Side-chain swaps in a minibinder against SutR

The starting design was a helical minibinder of 88 residues, lying across the β-strands of its target, the HTH-type transcriptional regulator SutR from Actinomycetota. All structures and binding changes were computed, not measured.

Target sequence: MAAHQNPDRSDDVALRVGHRIRRLREARGLSLSALAARAGVGKGLLSELEAGRRNPTLASLYALAGPLRVPLADLLGDEPGSVVDGDGARSRLLEVRTEDDGTTVEVYTLEHDPGVARRSPAHAPGVVEHLVTTRGRFRVVRHAPAGDEVYEAAVGQHVAWTSDVAHSYEAGPDGATAVLVITTPRA

Starting design: MSKKEEKKLEELLKEAEELIKELEKLEDELEEPEEEAGVSDSLKEAFKIAKEFYRIAKKSKNKKQALEIMEHAVILLRAVKEQYKKKK

Modelled complex:
């Protein structure tokens, strides 16, 4: 019995994300080479992402969001229910809003397979992330210059950190789910 | 969405509403710094986030997705209530 698949969802996400990356890059007047250099990604990788020939990962999207000066949600296309899935980690965008002071708020659910860690690069100054675990346990590490800052969140526990340094979050041995809220001040 | 799932969503909505009413009465007793980076175990922030999920689920036109979101909200609300009891 063949497993159920939704191949249209996977291909559709890659094409939508890739097209949006290209549109934003061109709107900012950046060449493929310039964006790749600023994001610290290979030019070939970026070319494949823009063409929809490679599925995006959260790491690649975070790397591109900064130079494009947009929240991650803009790369995903602002549709509630949008999913980024790769390497044992899944993010689902639930809502994007802009508050009166210009702060952008993005709301996600996260799901990590057992022991899966995801490293994120530093974000712009002032970005704050909030995580509350809903199943299992997350271990959040903020890789500060003075040494790693470690926070753990069991079910119902909240952690918050300023994303101005590289940071990572790892699911415990039974996997984990969480809610994640990201606030990005006006540039 | 099955009739079983619809009933579950209605039950979770009712439970979330009751928990929110209860916790809002105690909100001043959830004294912790707001928007503090590097903070662990902030009950006030967890409650705020749970209410966000409640509102998102209530407005959702996709009932299957609303069920998933409400499950997260109720888990958080139960956890906030339990942690409040421990601090008393």
């Amino acid at each position: 019995m063949a497993a159920h698949q939704n191949p249209d969802r996977s291909d559709d996400v890659a094409l939508r994300v890739g097209h949006r990356i290209r549109r934003l890059r061109e709107a900012r007047g950046l060449s493929l080479s310039a964006l790749a250099a600023r994001a610290g990604v290979g030019k070939g990788l970026l070319s494949e992402l823009e063409a929809g020939r490679r599925n995006p990962t959260l790491a690649s999207l975070y790397a591109l969001a900064g130079p494009l000066r947009v929240p991650l949600a803009d790369l995903l296309g602002d549709e509630p229910g949008s999913v980024v899935d790769g390497d044992g980690a899944r993010s689902r965008l639930l809502e994007v809003r802009t508050e009166d002071d210009g702060t952008t708020v993005e709301v996600y659910t996260l799901e990590h397979d057992p022991g899966v860690a995801r490293r994120s690069p530093a974000h712009a100054p002032g970005v704050v992330e909030h995580l509350v675990t809903t199943r299992g346990r997350f271990r959040v590490v903020r890789h500060a210059p003075a040494g790693d800052e470690v926070y753990e969140a069991a079910v119902g526990q909240h952690v918050a950190w300023t994303s101005d340094v590289a940071h990572s979050y790892e699911a415990g041995p039974d996997g984990a789910t969480a809610v994640l809220v990201i606030t990005t001040p006006r540039a | 969405m099955s009739k079983k799932e619809e009933k579950k969503l209605e039950e979770l909505l009712k439970e979330a509403e009751e928990l929110i009413k209860e916790l809002e009465k105690l909100e001043d007793e959830l004294e912790e710094p707001e928007e503090e980076a590097g903070v662990s175990d902030s009950l006030k922030e967890a409650f705020k986030i749970a209410k966000e999920f409640y509102r998102i689920a209530k407005k959702s036109k996709n009932k299957k997705q609303a069920l998933e979101i409400m499950e997260h909200a109720v888990i958080l609300l139960r956890a906030v209530k339990e942690q409040y009891k421990k601090k008393k």

From binder helix 3, I49, F53 and I56 covered a patch including target L94, V107, V179 and V181, while S42 and E45 met target H158. From helix 4, I69 rested on target L94, and H72, I75 and L76 gathered around target T134. Each mutant was made from, and compared with, the best binder up to that point, called the parent sequence.

The first mutant carried I69L, changing the helix 4 isoleucine that rested on target L94. Predicted binding moved sharply downward from the starting design, which stayed the parent sequence. The mutant could not be placed reliably, so there were no new contacts to read. As the two side chains are alike in size and hydrophobicity, the site probably depended on the branching of isoleucine.

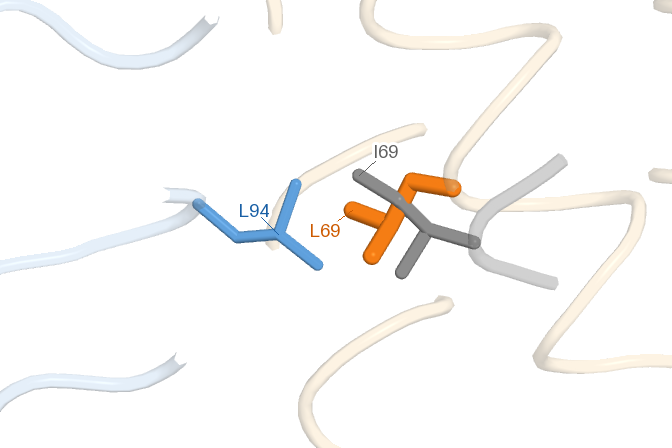
I69L beside target L94, with the old side chain gray, the new one orange and the target residue blue. Here and below, any dashes link polar atoms that lie close in one sampled model; the text goes by what most predictions agree on, which may be fewer bonds.

V39F and F53W came together. Binder V39, in a loop, had made a backbone hydrogen bond with target A160, and F53 had lain against target L94, V107, T109 and V179. Computed binding deteriorated severely, and both swaps were dropped. No dependable arrangement emerged. Tryptophan may have been too bulky for the patch, though its effect could not be separated from that of V39F.

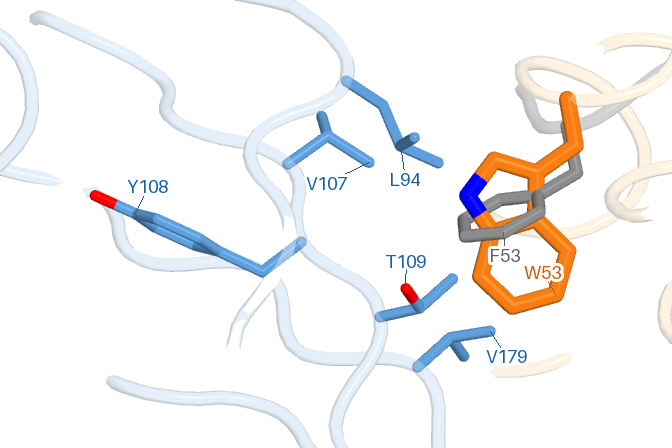
F53W, laid onto the earlier design's pose, with target L94, V107, Y108, T109 and V179.

G38L, in helix 2, and Q65L, in helix 4, changed peripheral residues: G38 had grazed target Y151, A160 and W161, and Q65 had brushed target P80 and R92. Carrying both, the binder was predicted to attach more firmly, and it became the parent sequence. L38 found no lasting contact, but L65 settled against target G81, and binder E68 now leaned on target R92. Leucine may have suited this edge better than polar glutamine, or replacing flexible glycine may have steadied helix 2.

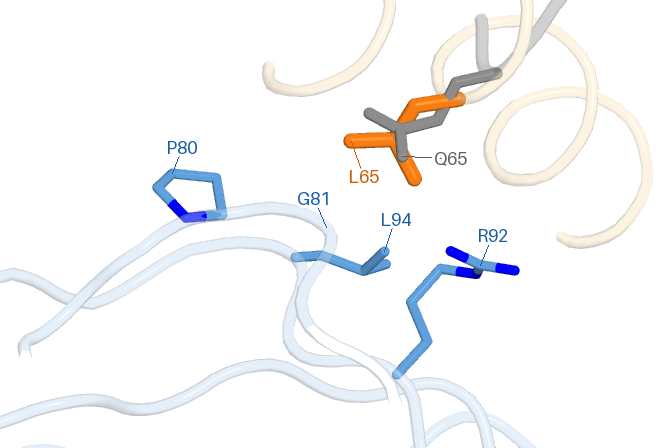
Q65L with target P80, G81, R92 and L94.

The next mutant combined E45L and E68Y. On helix 3, E45 had touched target H158, and on helix 4, E68 had formed a salt bridge with target R92. This binder was expected to bind far less avidly than the parent sequence and was set aside. Its position on the target was uncertain. Loss of the charge pair with R92 was a plausible cause, although neither swap was tested alone.

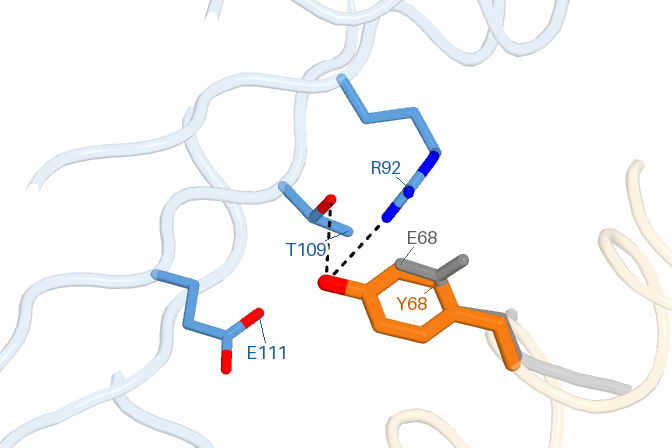
E68Y with target R92, T109 and E111.

R55Y was paired with H72P. R55, on helix 3, had formed a salt bridge with target E95 near the like-charged R97; binder H72 had contacted target T109, T134 and V179 and hydrogen-bonded to T134. Modelled binding fell steeply, and the parent sequence stood. No trustworthy complex was obtained. Proline lacks the backbone NH that a helix needs and may have distorted helix 4, with the lost salt bridge possibly adding to the cost.

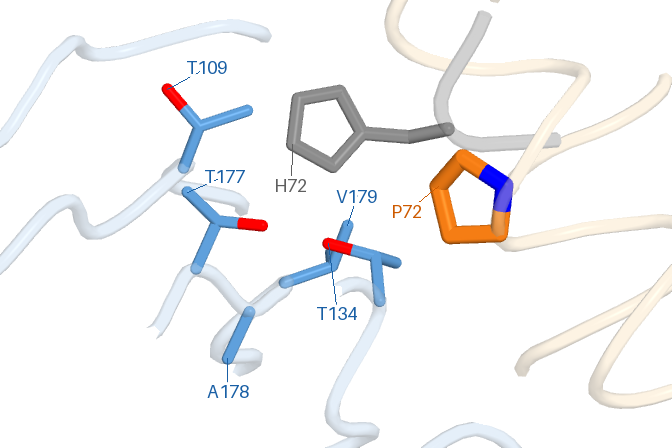
H72P with target T109, T134, T177, A178 and V179.

E52D and S60Q followed. On helix 3, E52 had paired with target R97 while lying close to the negative charge of target E95; binder S60, in a loop, had no regular partner. Predicted binding improved, and both swaps entered the parent sequence. D52 kept the same charged neighbours, and Q60 only skimmed target P80 and L94. These nearly unchanged contacts did not explain the gain or show which swap produced it.

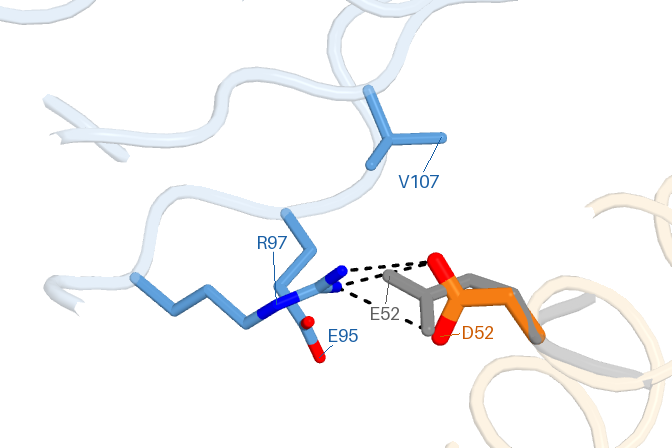
E52D with target E95, R97 and V107.

L76K replaced the helix 4 leucine that had sat against target V132 and T134. With lysine there, the binder was predicted to attach much less firmly, so leucine was retained. The mutant had no well-defined placement. Most likely, a charged group was costly to bury against valine and threonine, which offered no opposite charge to make up for lost water.

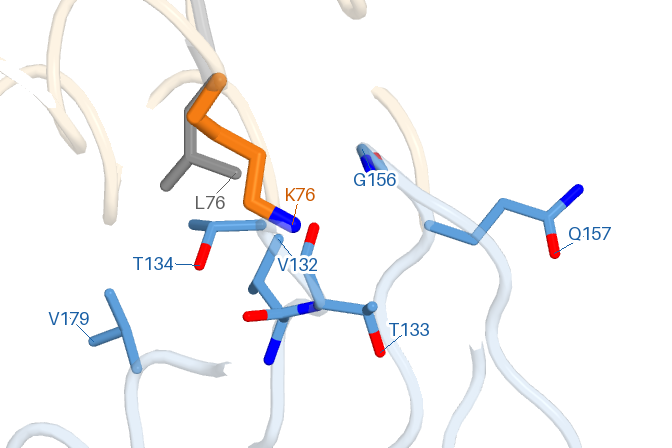
L76K, laid onto the earlier design's pose, with target V132, T133, T134, G156, Q157 and V179.

I56N changed a helix 3 residue that had rested on target E95 and V107. The mutant was expected to bind far less avidly than the parent sequence and was not kept. N56 hydrogen-bonded to the backbone of target L94, and binder I49 lost target V132. Farther off, binder A37 gained a backbone hydrogen bond with target T162, and binder L38 met target Y151 and W161. These additions apparently could not replace the nonpolar packing of isoleucine.

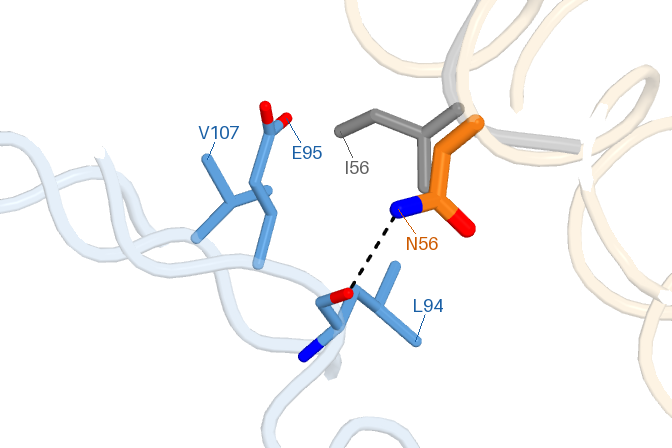
I56N with target L94, E95 and V107.

F53L was made alone, at the helix 3 ring that had spanned target L94, V107, T109 and V179. Computed binding moved upward, and this mutant became the parent sequence. L53 touched only target V179, but binder H72 gained contact with that valine too, and binder S42 with target H158. The smaller side chain may have let both helices seat more closely, outweighing its own lost contacts.

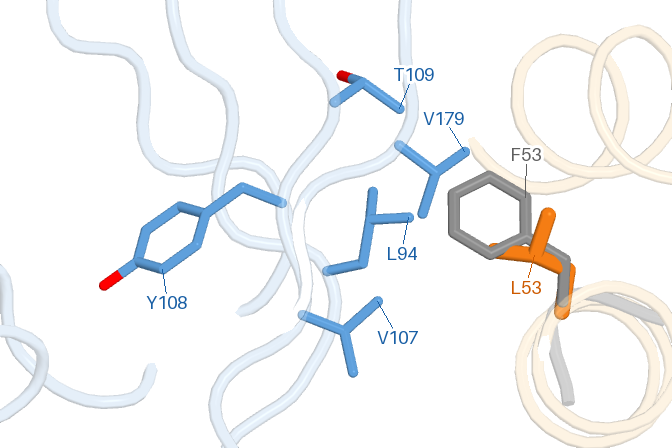
F53L with target L94, V107, Y108, T109 and V179.

L53I and H72Q altered residues that had both touched target V179, with H72 also meeting target T109 and T134. Predicted binding persisted about unchanged, and the parent sequence was kept. I53 still reached V179, while Q72 contacted only T134 and preserved the hydrogen bond to it. A similar aliphatic group at 53 and another hydrogen-bonding group at 72 seemed to be adequate substitutes.

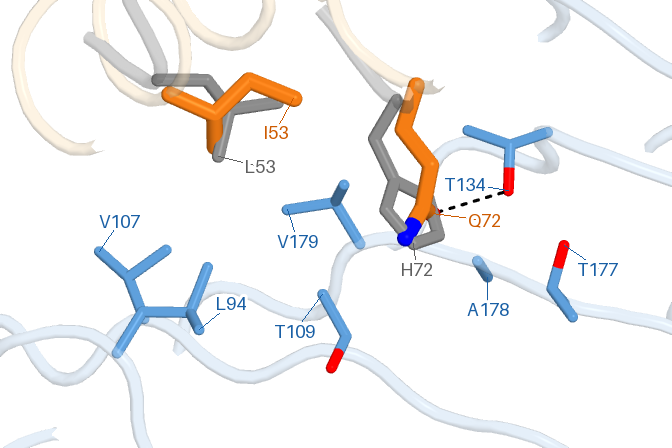
H72Q and L53I with target L94, V107, T109, T134, T177, A178 and V179.

E45A shortened the helix 3 glutamate that had leaned on target H158. Carrying alanine, the binder was modelled as attaching with about equal firmness, and the swap was not carried forward. A45 still touched H158, and binder S42 gained a hydrogen bond to that histidine. Neither the charge nor the length of glutamate appeared necessary here.

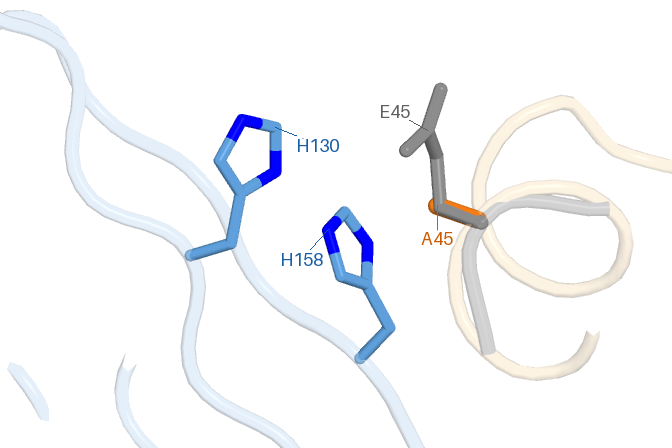
E45A with target H130 and H158.

A46S and R55N both lay on helix 3. A46 had made glancing contact with target V132, G156 and H158, and R55 had paired with target E95. The mutant was expected to bind about as avidly as the parent sequence, which stayed in place. S46 hydrogen-bonded to the backbone of target G156, N55 had no consistent partner, and binder S42 and I49 lost their packing against target H158 and V179, respectively. The new bond may have offset the losses, or none of these changes mattered much.

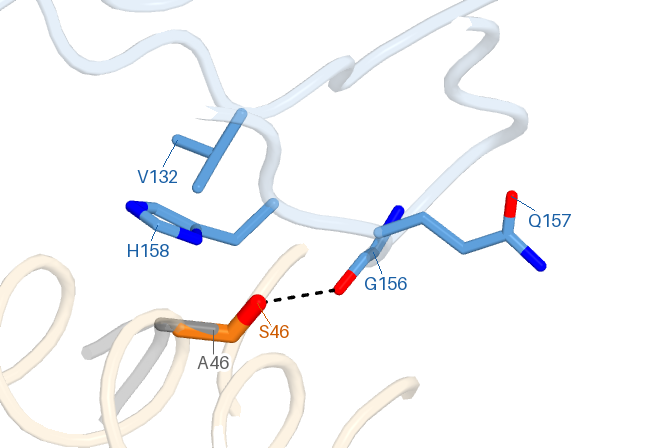
A46S with target V132, G156, Q157 and H158.

I56K and K59H changed helix 3 opposite target E95. I56 had lain against that glutamate and target V107, and K59 had formed a salt bridge with E95. Predicted binding dropped far below that of the parent sequence, and the pair was discarded. K56 touched E95 but not V107, and H59 made no sustained contact. Binder I49 lost target V179 and binder L65 lost target P80, although binder S42 gained a hydrogen bond to target H158. As with asparagine, a polar residue at 56 probably served V107 poorly, but the missing salt bridge may also have counted.

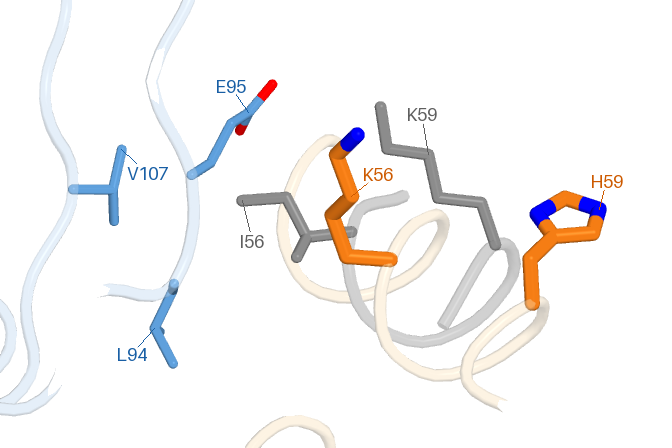
I56K and K59H with target L94, E95 and V107.

L53M exchanged the leucine on target V179 for a longer, unbranched side chain. Computed binding held roughly level, so the parent sequence kept leucine. M53 reached target L94 as well as V179, with no evident benefit. Flexible methionine could presumably fit this space about as easily as leucine did.

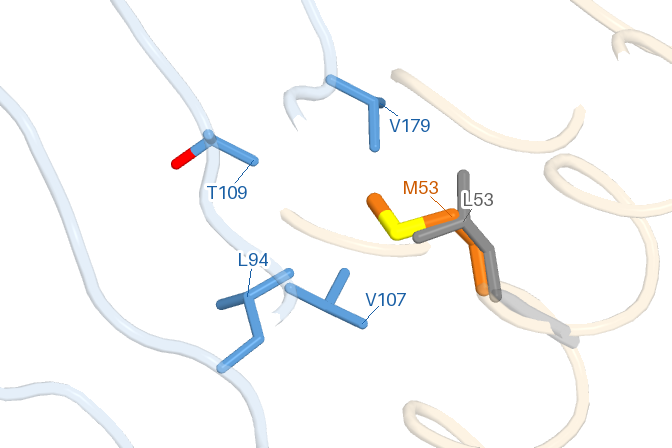
L53M with target L94, V107, T109 and V179.

E45V came with L76Y. E45 had touched target H158, and L76 had covered target V132 and T134. With these swaps, the binder was predicted to attach far less firmly, and neither was adopted. V45 stayed on H158, while Y76 met target V132 and G156 and left T134. Binder H72 lost its hydrogen bond to T134, binder I49 lost target V179, and binder S42 traded packing against H158 for a hydrogen bond. Since position 45 had tolerated alanine, the bulky tyrosine was the likelier cause, though valine, a poor helix former, was not excluded.

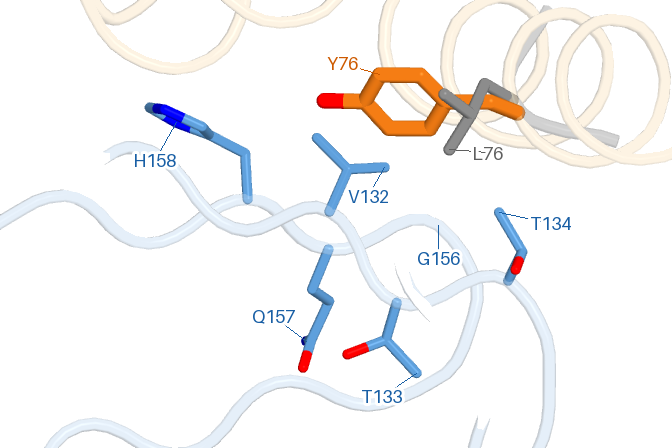
L76Y with target V132, T133, T134, G156, Q157 and H158.

L53F and R55M replaced the leucine on target V179 and the arginine paired with target E95. The mutant was expected to bind less avidly than the parent sequence and was rejected. F53 again spanned target L94, V107, T109 and V179, and M55 had no stable contact. Binder S42 and H72 lost their packing against target H158 and V179, respectively. This mirrored F53L and suggested that the ring hindered close seating, although R55M may have contributed.

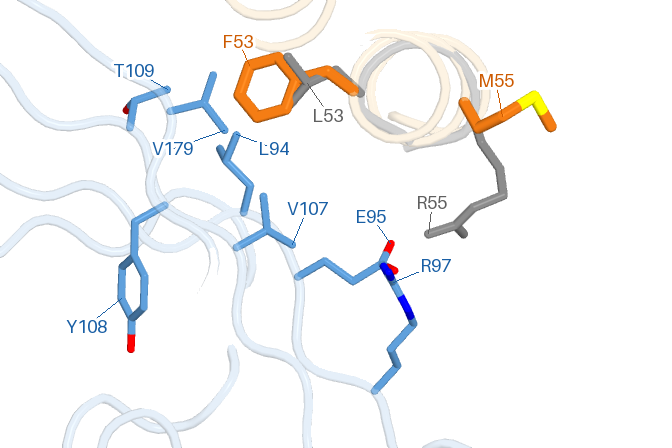
L53F and R55M with target L94, E95, R97, V107, Y108, T109 and V179.

The best design overall carried G38L, E52D, F53L, S60Q and Q65L. Its predicted binding was far better than that of the starting design, and its interface was modelled with confidence.

Final sequence: MSKKEEKKLEELLKEAEELIKELEKLEDELEEPEEEALVSDSLKEAFKIAKDLYRIAKKQKNKKLALEIMEHAVILLRAVKEQYKKKK

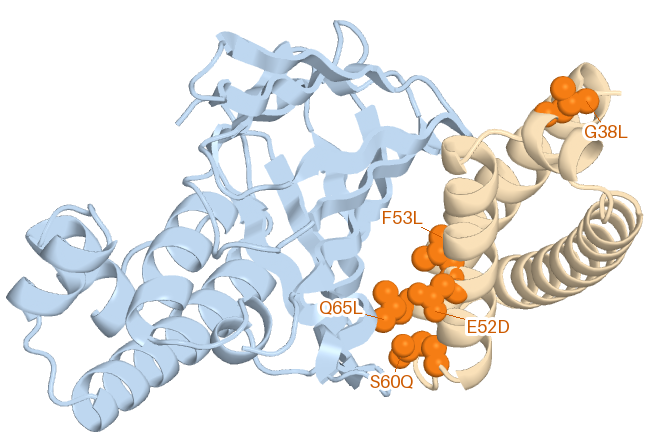
The whole final complex, with the target pale blue, the binder pale orange and side chains that differ from the start as orange spheres.

Taken together, the predictions favored two helices presenting a closely fitted aliphatic core to the target's strands: binder I49 and L53 on target V179, I56 on V107, I69 on L94, and L76 on V132 and T134. Position 69 preferred isoleucine even to leucine. Position 53 did better with leucine than with phenylalanine, despite touching less of the target, and methionine served about as well as leucine, as did isoleucine alongside H72Q. At 72, histidine or glutamine supplied a hydrogen bond to target T134.

Around that core, the favored design matched the target's charges, with binder D52 facing target R97, E68 facing R92, and R55 and K59 facing E95, and it laid L65 against target P80 and G81. The separate worth of these contacts was not established, and the rim had some latitude, accepting alanine at 45 and, alongside A46S, asparagine at 55. The predictions argued against polar or charged residues at 56 and lysine at 76 and, on the weaker evidence of paired swaps, against tryptophan at 53, tyrosine at 68 or 76, and proline within helix 4.